Nanobody mutations against PqqD

Target, coenzyme PQQ synthesis protein D (PqqD) from Synechococcales, possibly a single domain of it: MNSTPESCTYKRNPKAIFTDLDGETALFQSETCDYLILNSTGSEIWQLLKSPLTANEICDKLTDAYEVDPANCRSEVDAFLSIAIEKEVIQS

Starting nanobody, numbered sequentially rather than by an antibody scheme: EVQLVESGGGLVQAGESLRLSCAASGSISSIRGAGWYRQPPGKQREGVAAIISKDIILYAESVKGRFAISKANAKNTVYLQMNSLRPEDTAVYYCKVDDRYGTYWGQGTQVTVSS

Co-folded model of the target and the binder:
């Protein structure tokens, strides 16, 4: 086991392709032939994930960079990570 | 409120062609991305083809060279041309469309390919 359940680290799937779509990120998973168009929050999280991070680390970076409520930030981060795993554009 | 209506499905023999249409109605803005998905009997839904703004087009390996996705922006309609159909292409086909405000799904159209 490379990690415990309590320290899940998220990283980009190398098979996910991304491109700019009018200032937001479009992700594409070439094996599943599925796509995901990210909003501005999701696009920021994607940028942060050029290095593996936990959900807490993602939240810390967002709250350090923006004036956001930490509870709302964690909720949005969790929602993004859930969808991105389902679409197989990130790995845990 | 946006609604997607798929049409063009049906029963065909192997080797024949079908053209699926997905027409968006209501207050849809410009389409940013669209895709076709299918759910074979007893299996999970899988991606078939996608077209993203700036005309990036991708296909599942199993349909590459046989299927073609396109869109007609003036009609807010997405198409899937399906050639050289095989029994394993049998599925309910769904379209997905993204505009600036949301992601929308159709209710699906049945495609059945007999041997």
């Amino acid at each position: 086991m490379n990690s415990t359940p309590e320290s899940c680290t998220y990283k980009r799937n190398p098979k996910a392709i991304f491109t700019d779509l009018d200032g937001e990120t479009a992700l594409f998973q070439s094996e599943t032939c599925d796509y995901l168009i990210l909003n501005s929050t999701g696009s920021e999280i994607w940028q942060l994930l050029k290095s593996p991070l936990t959900a807490n680390e993602i939240c810390d970076k967002l709250t350090d960079a923006y004036e956001v409520d930490p509870a709302n930030c964690r909720s949005e981060v969790d929602a993004f990570l859930s969808i991105a795993i389902e679409k197989e554009v990130i790995q845990s | 409120e946006v609604q997607l209506v798929e049409s063009g499905g049906g029963l065909v023999q192997a080797g024949e062609s079908l053209r699926l249409s997905c027409a968006a109605s209501g207050s849809i803005s410009s389409i940013r991305g669209a895709g076709w998905y299918r759910q074979p009997p007893g299996k999970q839904r899988e991606g078939v083809a996608a077209i993203i703004s700036k005309d990036i087009i991708l296909y599942a390996e199993s349909v590459k060279g046989r299927f073609a996705i396109s869109k007609a922006n003036a009609k807010n309609t997405v198409y899937l041309q399906m050639n050289s159909l095989r029994p394993e292409d049998t599925a309910v086909y769904y379209c997905k469309v993204d505009d600036r405000y949301g992601t929308y799904w159709g209710q699906g159209t049945q495609v059945t390919v007999s041997s």

Nothing here is measured: every structure and every effect on binding is a computed prediction.

1. Problem: What happens when the starting nanobody, our first baseline, receives p.Ala34Thr + p.Leu58Gln + p.Arg100Ile, one in each CDR? Solution: Computed binding goes down, and the model cannot place the variant reliably. In the baseline, Ala34 makes a backbone hydrogen bond to target Tyr35, Leu58 rests against target Phe28, and Arg100 forms a salt bridge with target Asp22. Any of the three changes could be responsible.

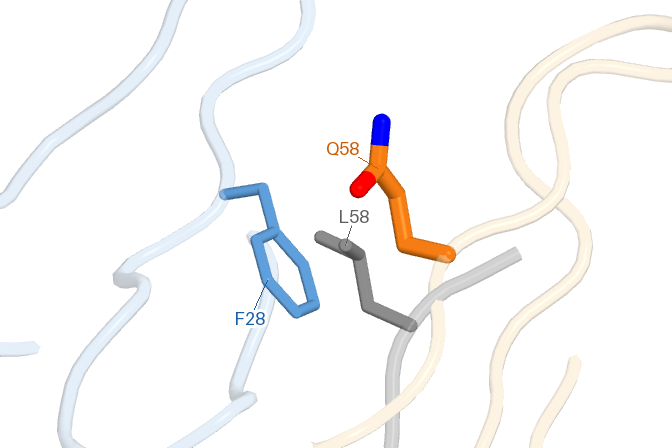
Mutation p.Leu58Gln near target Phe28, with the old side chain gray, the new one orange and target residues blue. Here and below, any dashes link polar atoms that lie close in one sampled model; the description keeps to bonds found in a majority of the models.

2. Problem: How does p.Arg32Tyr + p.Val97Tyr + p.Asp98Glu, in CDR1 and CDR3, fare? Solution: The calculation strongly disfavors it and finds no dependable pose. Tyrosine cannot reproduce the salt bridge from Arg32 to target Glu24, and the other two mutations enlarge residues beside target Tyr35, which Val97 grazes and Asp98 hydrogen-bonds. Lost charge and crowding are both plausible causes.

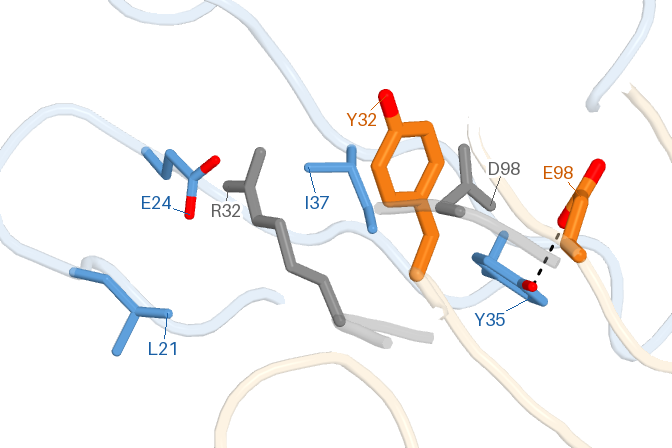
Mutations p.Arg32Tyr and p.Asp98Glu with target Leu21, Glu24, Tyr35 and Ile37.

3. Problem: What does p.Ala34Leu do in CDR1? Solution: Predicted affinity falls, and the pose becomes uncertain. Ala34 meets target Tyr35 through a backbone hydrogen bond, which a larger side chain does nothing to supply. Leucine may instead push that backbone out of position.

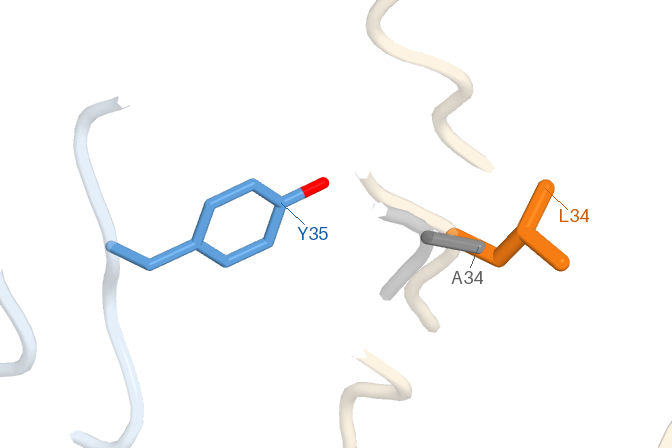
Mutation p.Ala34Leu beside target Tyr35.

4. Problem: What follows from reversing a CDR3 charge with p.Asp98Arg? Solution: The variant is much less likely to bind, by the model, and has no trustworthy pose. Asp98 hydrogen-bonds to target Tyr35 and lies against both it and target Ile37. Arginine is probably too long for this spot, and it adds positive charge near the binder's own Lys96.

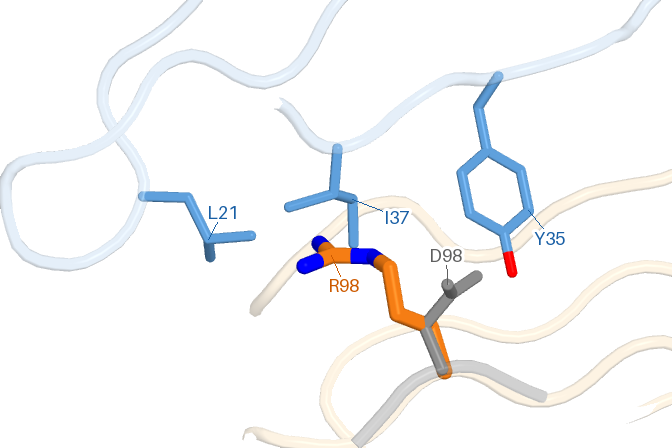
Mutation p.Asp98Arg, overlaid on the baseline pose, with target Leu21, Tyr35 and Ile37.

5. Problem: What is the effect of p.Gly33Phe in CDR1? Solution: Computed binding drops sharply, with no convincing placement on the target. Gly33 makes a backbone hydrogen bond to target Tyr35. Such a close approach likely leaves no room for a ring.

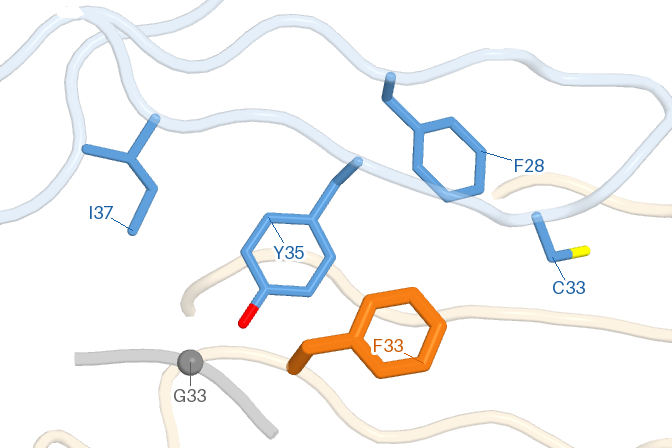
Mutation p.Gly33Phe among target Phe28, Cys33, Tyr35 and Ile37.

6. Problem: How does the model respond to p.Ile56Lys in CDR2? Solution: Predicted affinity rises, and this variant becomes the baseline. Ile56 touches target Thr19, whereas Lys56 also reaches target Phe28. Lysine's long hydrocarbon stem can pack while its charged tip stays in water, which may suit this site. Nearby, binder Ile52 gains contact with target Ile37, and binder Leu58 with target Cys33.

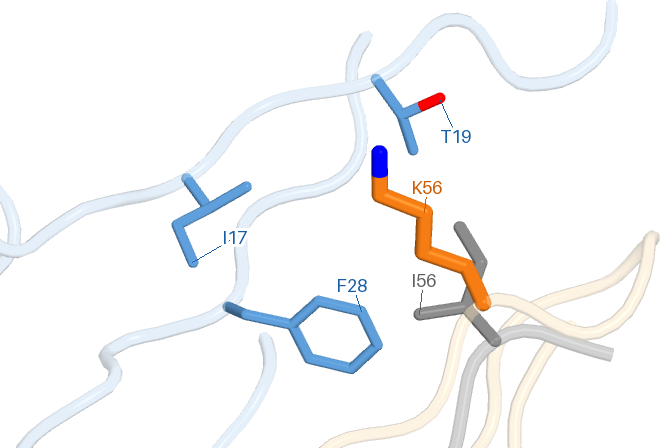
Mutation p.Ile56Lys with target Ile17, Thr19 and Phe28.

7. Problem: And p.Ile52Glu, in the same loop? Solution: The modelled interface deteriorates severely, leaving no reliable pose. Ile52 sits against a largely hydrophobic patch formed by target Leu21, Ala26, Phe28, Tyr35 and Ile37. Burying a carboxylate there, with no positive partner, would be costly.

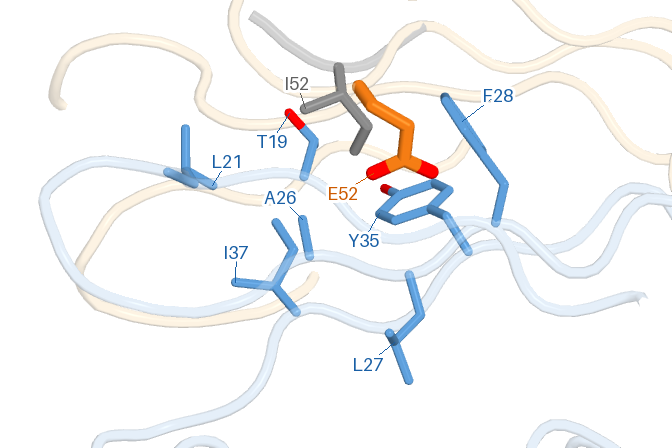
Mutation p.Ile52Glu, overlaid on the baseline pose, with target Leu21, Ala26, Phe28, Tyr35 and Ile37.

8. Problem: What comes of p.Ser30Arg in CDR1? Solution: The calculation favors it, so the baseline now carries Arg30 as well as Lys56. Binder Ser30 has no lasting contact with the target, while arginine is long enough to form a salt bridge with Asp22 in a target loop. That added reach may account for the gain.

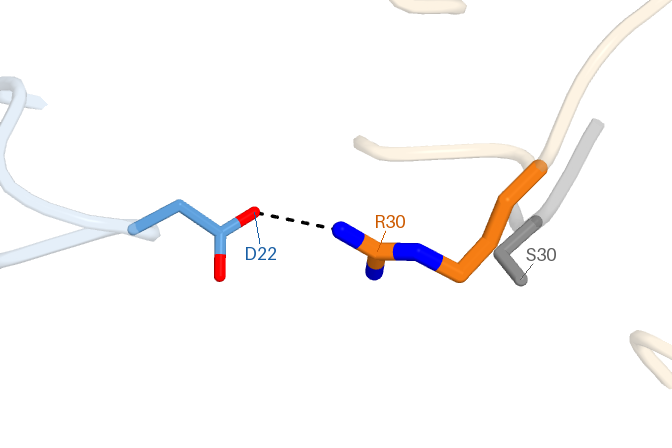
Mutation p.Ser30Arg near target Asp22.

9. Problem: How does p.Ile52Leu + p.Asp98Ser + p.Thr103Glu, spanning CDR2 and CDR3, compare? Solution: Computed binding goes down, and the baseline stands. Leu52 holds on to target Tyr35 but loses the rest of the hydrophobic patch. Ser98 keeps the hydrogen bond to target Tyr35 while giving up target Ile37. Glu103 makes a new salt bridge with target Lys87, but the gains apparently do not cover the lost packing.

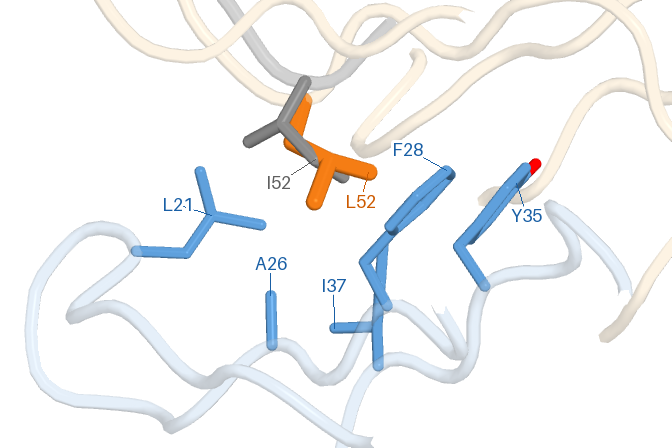
Mutation p.Ile52Leu, one of this variant's three, with target Leu21, Ala26, Phe28, Tyr35 and Ile37.

10. Problem: What does p.Ile52Leu do alone? Solution: Predicted affinity falls steeply. Leu52 again touches only target Tyr35, and binder Lys56 comes away from target Thr19 and Phe28, although some backbone hydrogen bonds appear elsewhere. Leucine and isoleucine differ only in branching, so shape seems to matter along with hydrophobicity. The milder loss in variant 9 suggests that Ser98, Glu103 or both partly compensate.

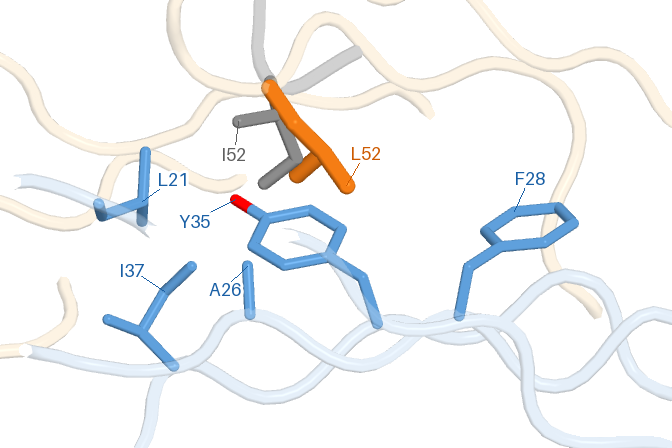
Mutation p.Ile52Leu alone, with target Leu21, Ala26, Phe28, Tyr35 and Ile37.

11. Problem: What difference does one methyl group make in p.Gly35Ala, at the end of CDR1? Solution: By the model, the variant is far less likely to bind. Binder Gly35 only brushes target Tyr35, whereas alanine presses against it, and binder Asp98 loses target Ile37. An added contact need not help: this methyl may take space that the tyrosine requires.

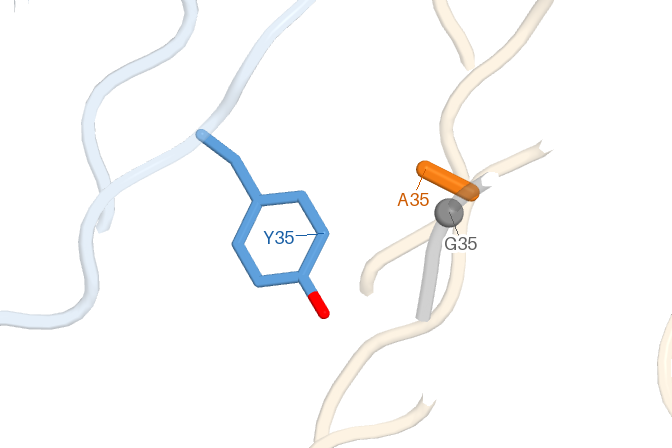
Mutation p.Gly35Ala beside target Tyr35.

12. Problem: What is the result of p.Arg32Phe in CDR1? Solution: The calculation heavily disfavors it. In this baseline, Arg32 forms salt bridges with target Asp22 and Glu24, hydrogen-bonds to the backbone of target Leu21, and packs against that leucine and target Ile37. Phenylalanine manages only a glancing contact with target Glu24. The site appears to need both arginine's flexible stem and its charged tip.

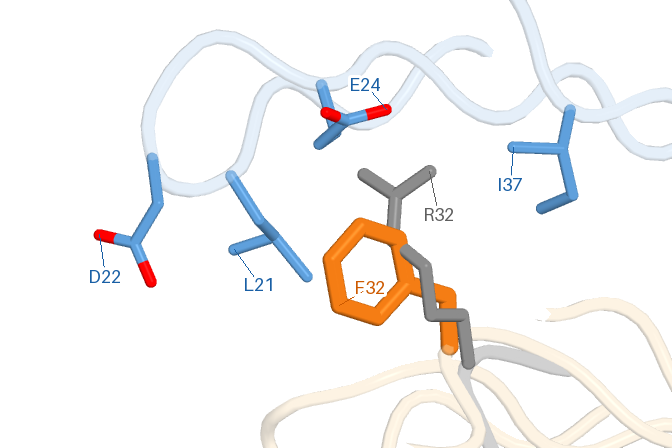
Mutation p.Arg32Phe with target Leu21, Asp22, Glu24 and Ile37.

13. Problem: How does p.Arg30Tyr turn out, two residues away? Solution: Computed binding is essentially unchanged, and the baseline keeps arginine. The salt bridge to target Asp22 disappears, and tyrosine makes no lasting contact in its place. The bridge therefore seems dispensable, and contacts alone do not explain the gain in variant 8.

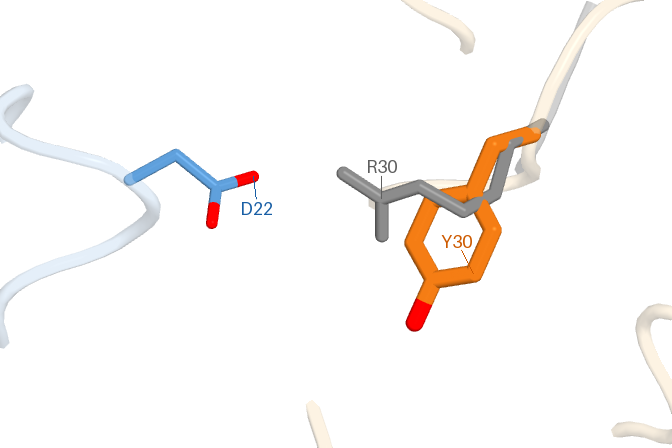
Mutation p.Arg30Tyr near target Asp22.

14. Problem: What happens to CDR2 under p.Ser53Gly + p.Asp55Thr + p.Leu58Tyr? Solution: The modelled interface improves, and all three join the baseline. Tyr58 keeps target Phe28 and trades target Ser30 and Cys33 for Ile17, while Gly53 skims target Leu21 and position 55 stays out of contact. Binder Ala34, Gly47 and Lys96 gain hydrogen bonds involving backbone, though Ile52 loses much of its packing. The new ring may suit the hydrophobic strand surface, but its share of the gain is not isolated.

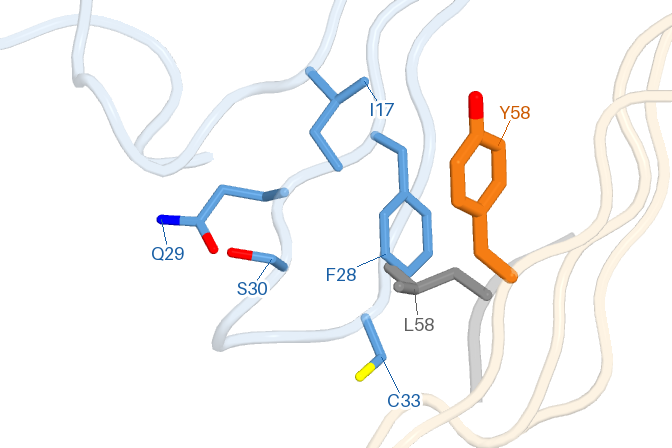
Mutation p.Leu58Tyr with target Ile17, Phe28, Ser30 and Cys33.

15. Problem: Does p.Ser29Gly in CDR1 matter? Solution: Predicted affinity holds about level, and the mutation is not kept. Neither serine nor glycine makes steady contact with the target, so there is probably little to gain or lose.

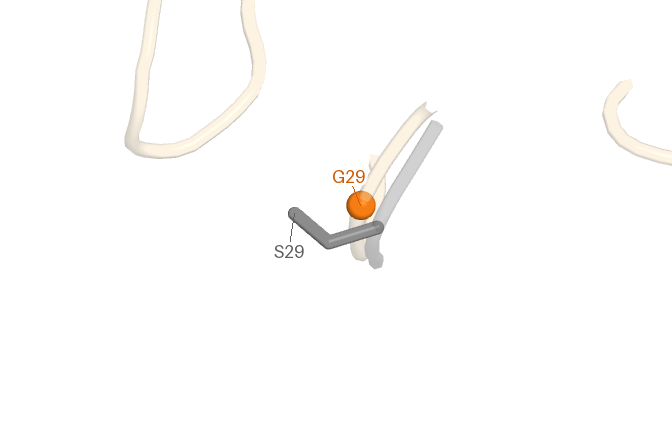
Mutation p.Ser29Gly, with no target residue near enough to draw.

16. Problem: Where does p.Ile52Phe + p.Ile57Thr + p.Asp98Ser, in CDR2 and CDR3, lead? Solution: The variant is more likely to bind, by the model, and becomes the baseline. Where Ile52 reaches only target Ala26 and Tyr35, Phe52 also covers Thr19, Leu21, Leu27, Phe28 and Ile37. Ser98 lets go of target Ile37 but adds a backbone hydrogen bond to target Tyr35, while binder Ala34 loses its own. Position 57 remains out of contact, and binder Lys56 gains hydrogen bonds to target Thr19 and the Asp20 backbone. A broad ring filling the patch is a plausible explanation, but the credit belongs to the set.

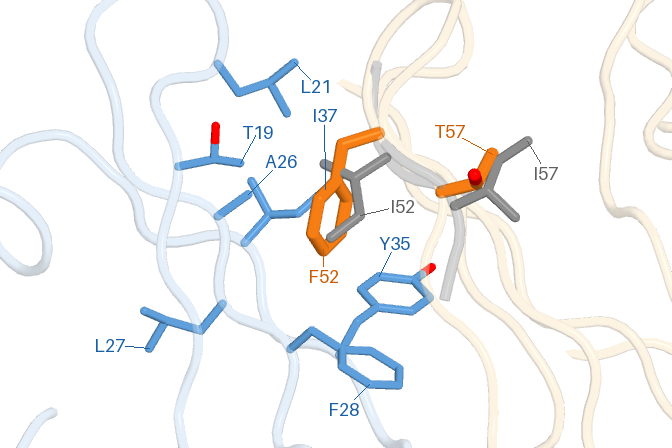
Mutations p.Ile52Phe and p.Ile57Thr with target Thr19, Leu21, Ala26, Leu27, Phe28, Tyr35 and Ile37.

17. Problem: What does p.Gly35Asp bring to the end of CDR1? Solution: Computed binding plunges, and no credible pose emerges. Aspartate puts bulk and charge where glycine just touches target Tyr35, close to the acidic target Asp34. Since uncharged alanine is also disfavored here, lack of room is the simplest reading.

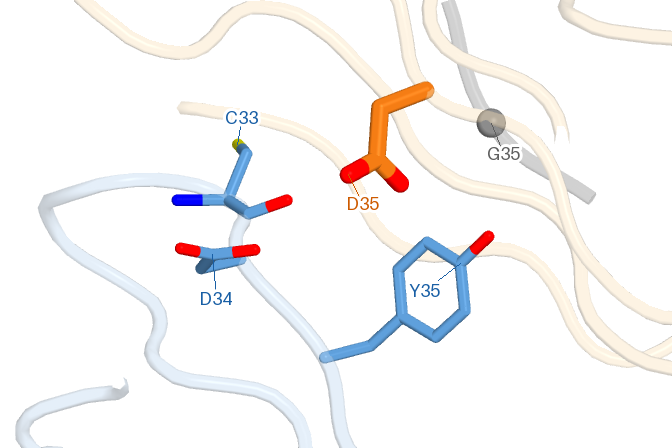
Mutation p.Gly35Asp with target Cys33, Asp34 and Tyr35.

18. Problem: How does p.Val97Thr in CDR3 fare? Solution: The calculation shows no real preference, and valine stays. Both residues have only marginal contact with target Tyr35, and their similar branched shapes likely make them interchangeable here.

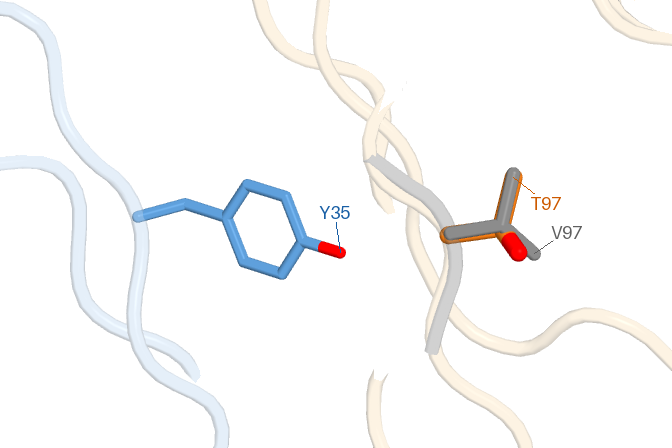
Mutation p.Val97Thr near target Tyr35.

The best design overall is variant 16, with a confidently modelled interface and a predicted affinity far above that of the start. It carries p.Ser30Arg + p.Ile52Phe + p.Ser53Gly + p.Asp55Thr + p.Ile56Lys + p.Ile57Thr + p.Leu58Tyr + p.Asp98Ser.

Its sequence is: EVQLVESGGGLVQAGESLRLSCAASGSISRIRGAGWYRQPPGKQREGVAAIFGKTKTYYAESVKGRFAISKANAKNTVYLQMNSLRPEDTAVYYCKVSDRYGTYWGQGTQVTVSS

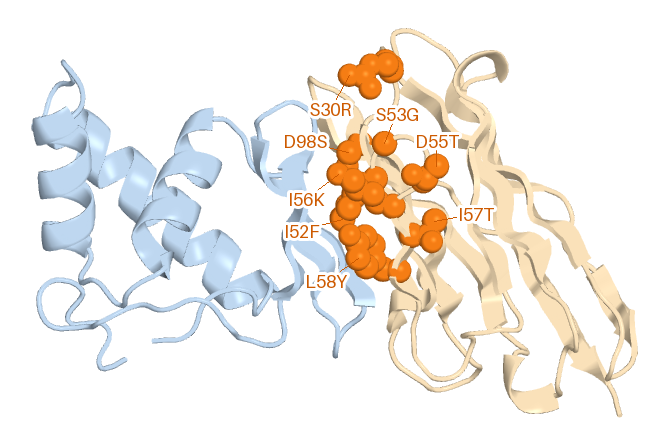
The whole final complex, with the target pale blue, the binder pale orange and side chains that differ from the start as orange spheres.

The predictions favor a binder that fits closely around target Tyr35 and covers the neighboring hydrophobic strands. Near that tyrosine, they favor small binder residues: glycine at 33 and 35, alanine at 34, and a short hydrogen-bonding side chain such as serine at 98. On the patch around target Leu21, Ala26, Phe28 and Ile37, binder position 52 calls for a well-fitting hydrophobe, isoleucine or phenylalanine. Beside it, Tyr58 covers target Ile17 and Phe28, and Lys56 reaches target Thr19. Phe52, Tyr58 and Ser98 are supported only in combination with other mutations.

At the target's acidic Asp22 and Glu24, the model favors arginine at binder position 32, while position 30 accepts arginine or tyrosine. Binder Tyr37 and Lys96 engage target Asp34 in both the starting and final designs, though neither is tested by mutation. The predictions argue against added bulk at binder positions 33 to 35, arginine at 98, an aromatic ring at 32, and glutamate or even leucine at 52.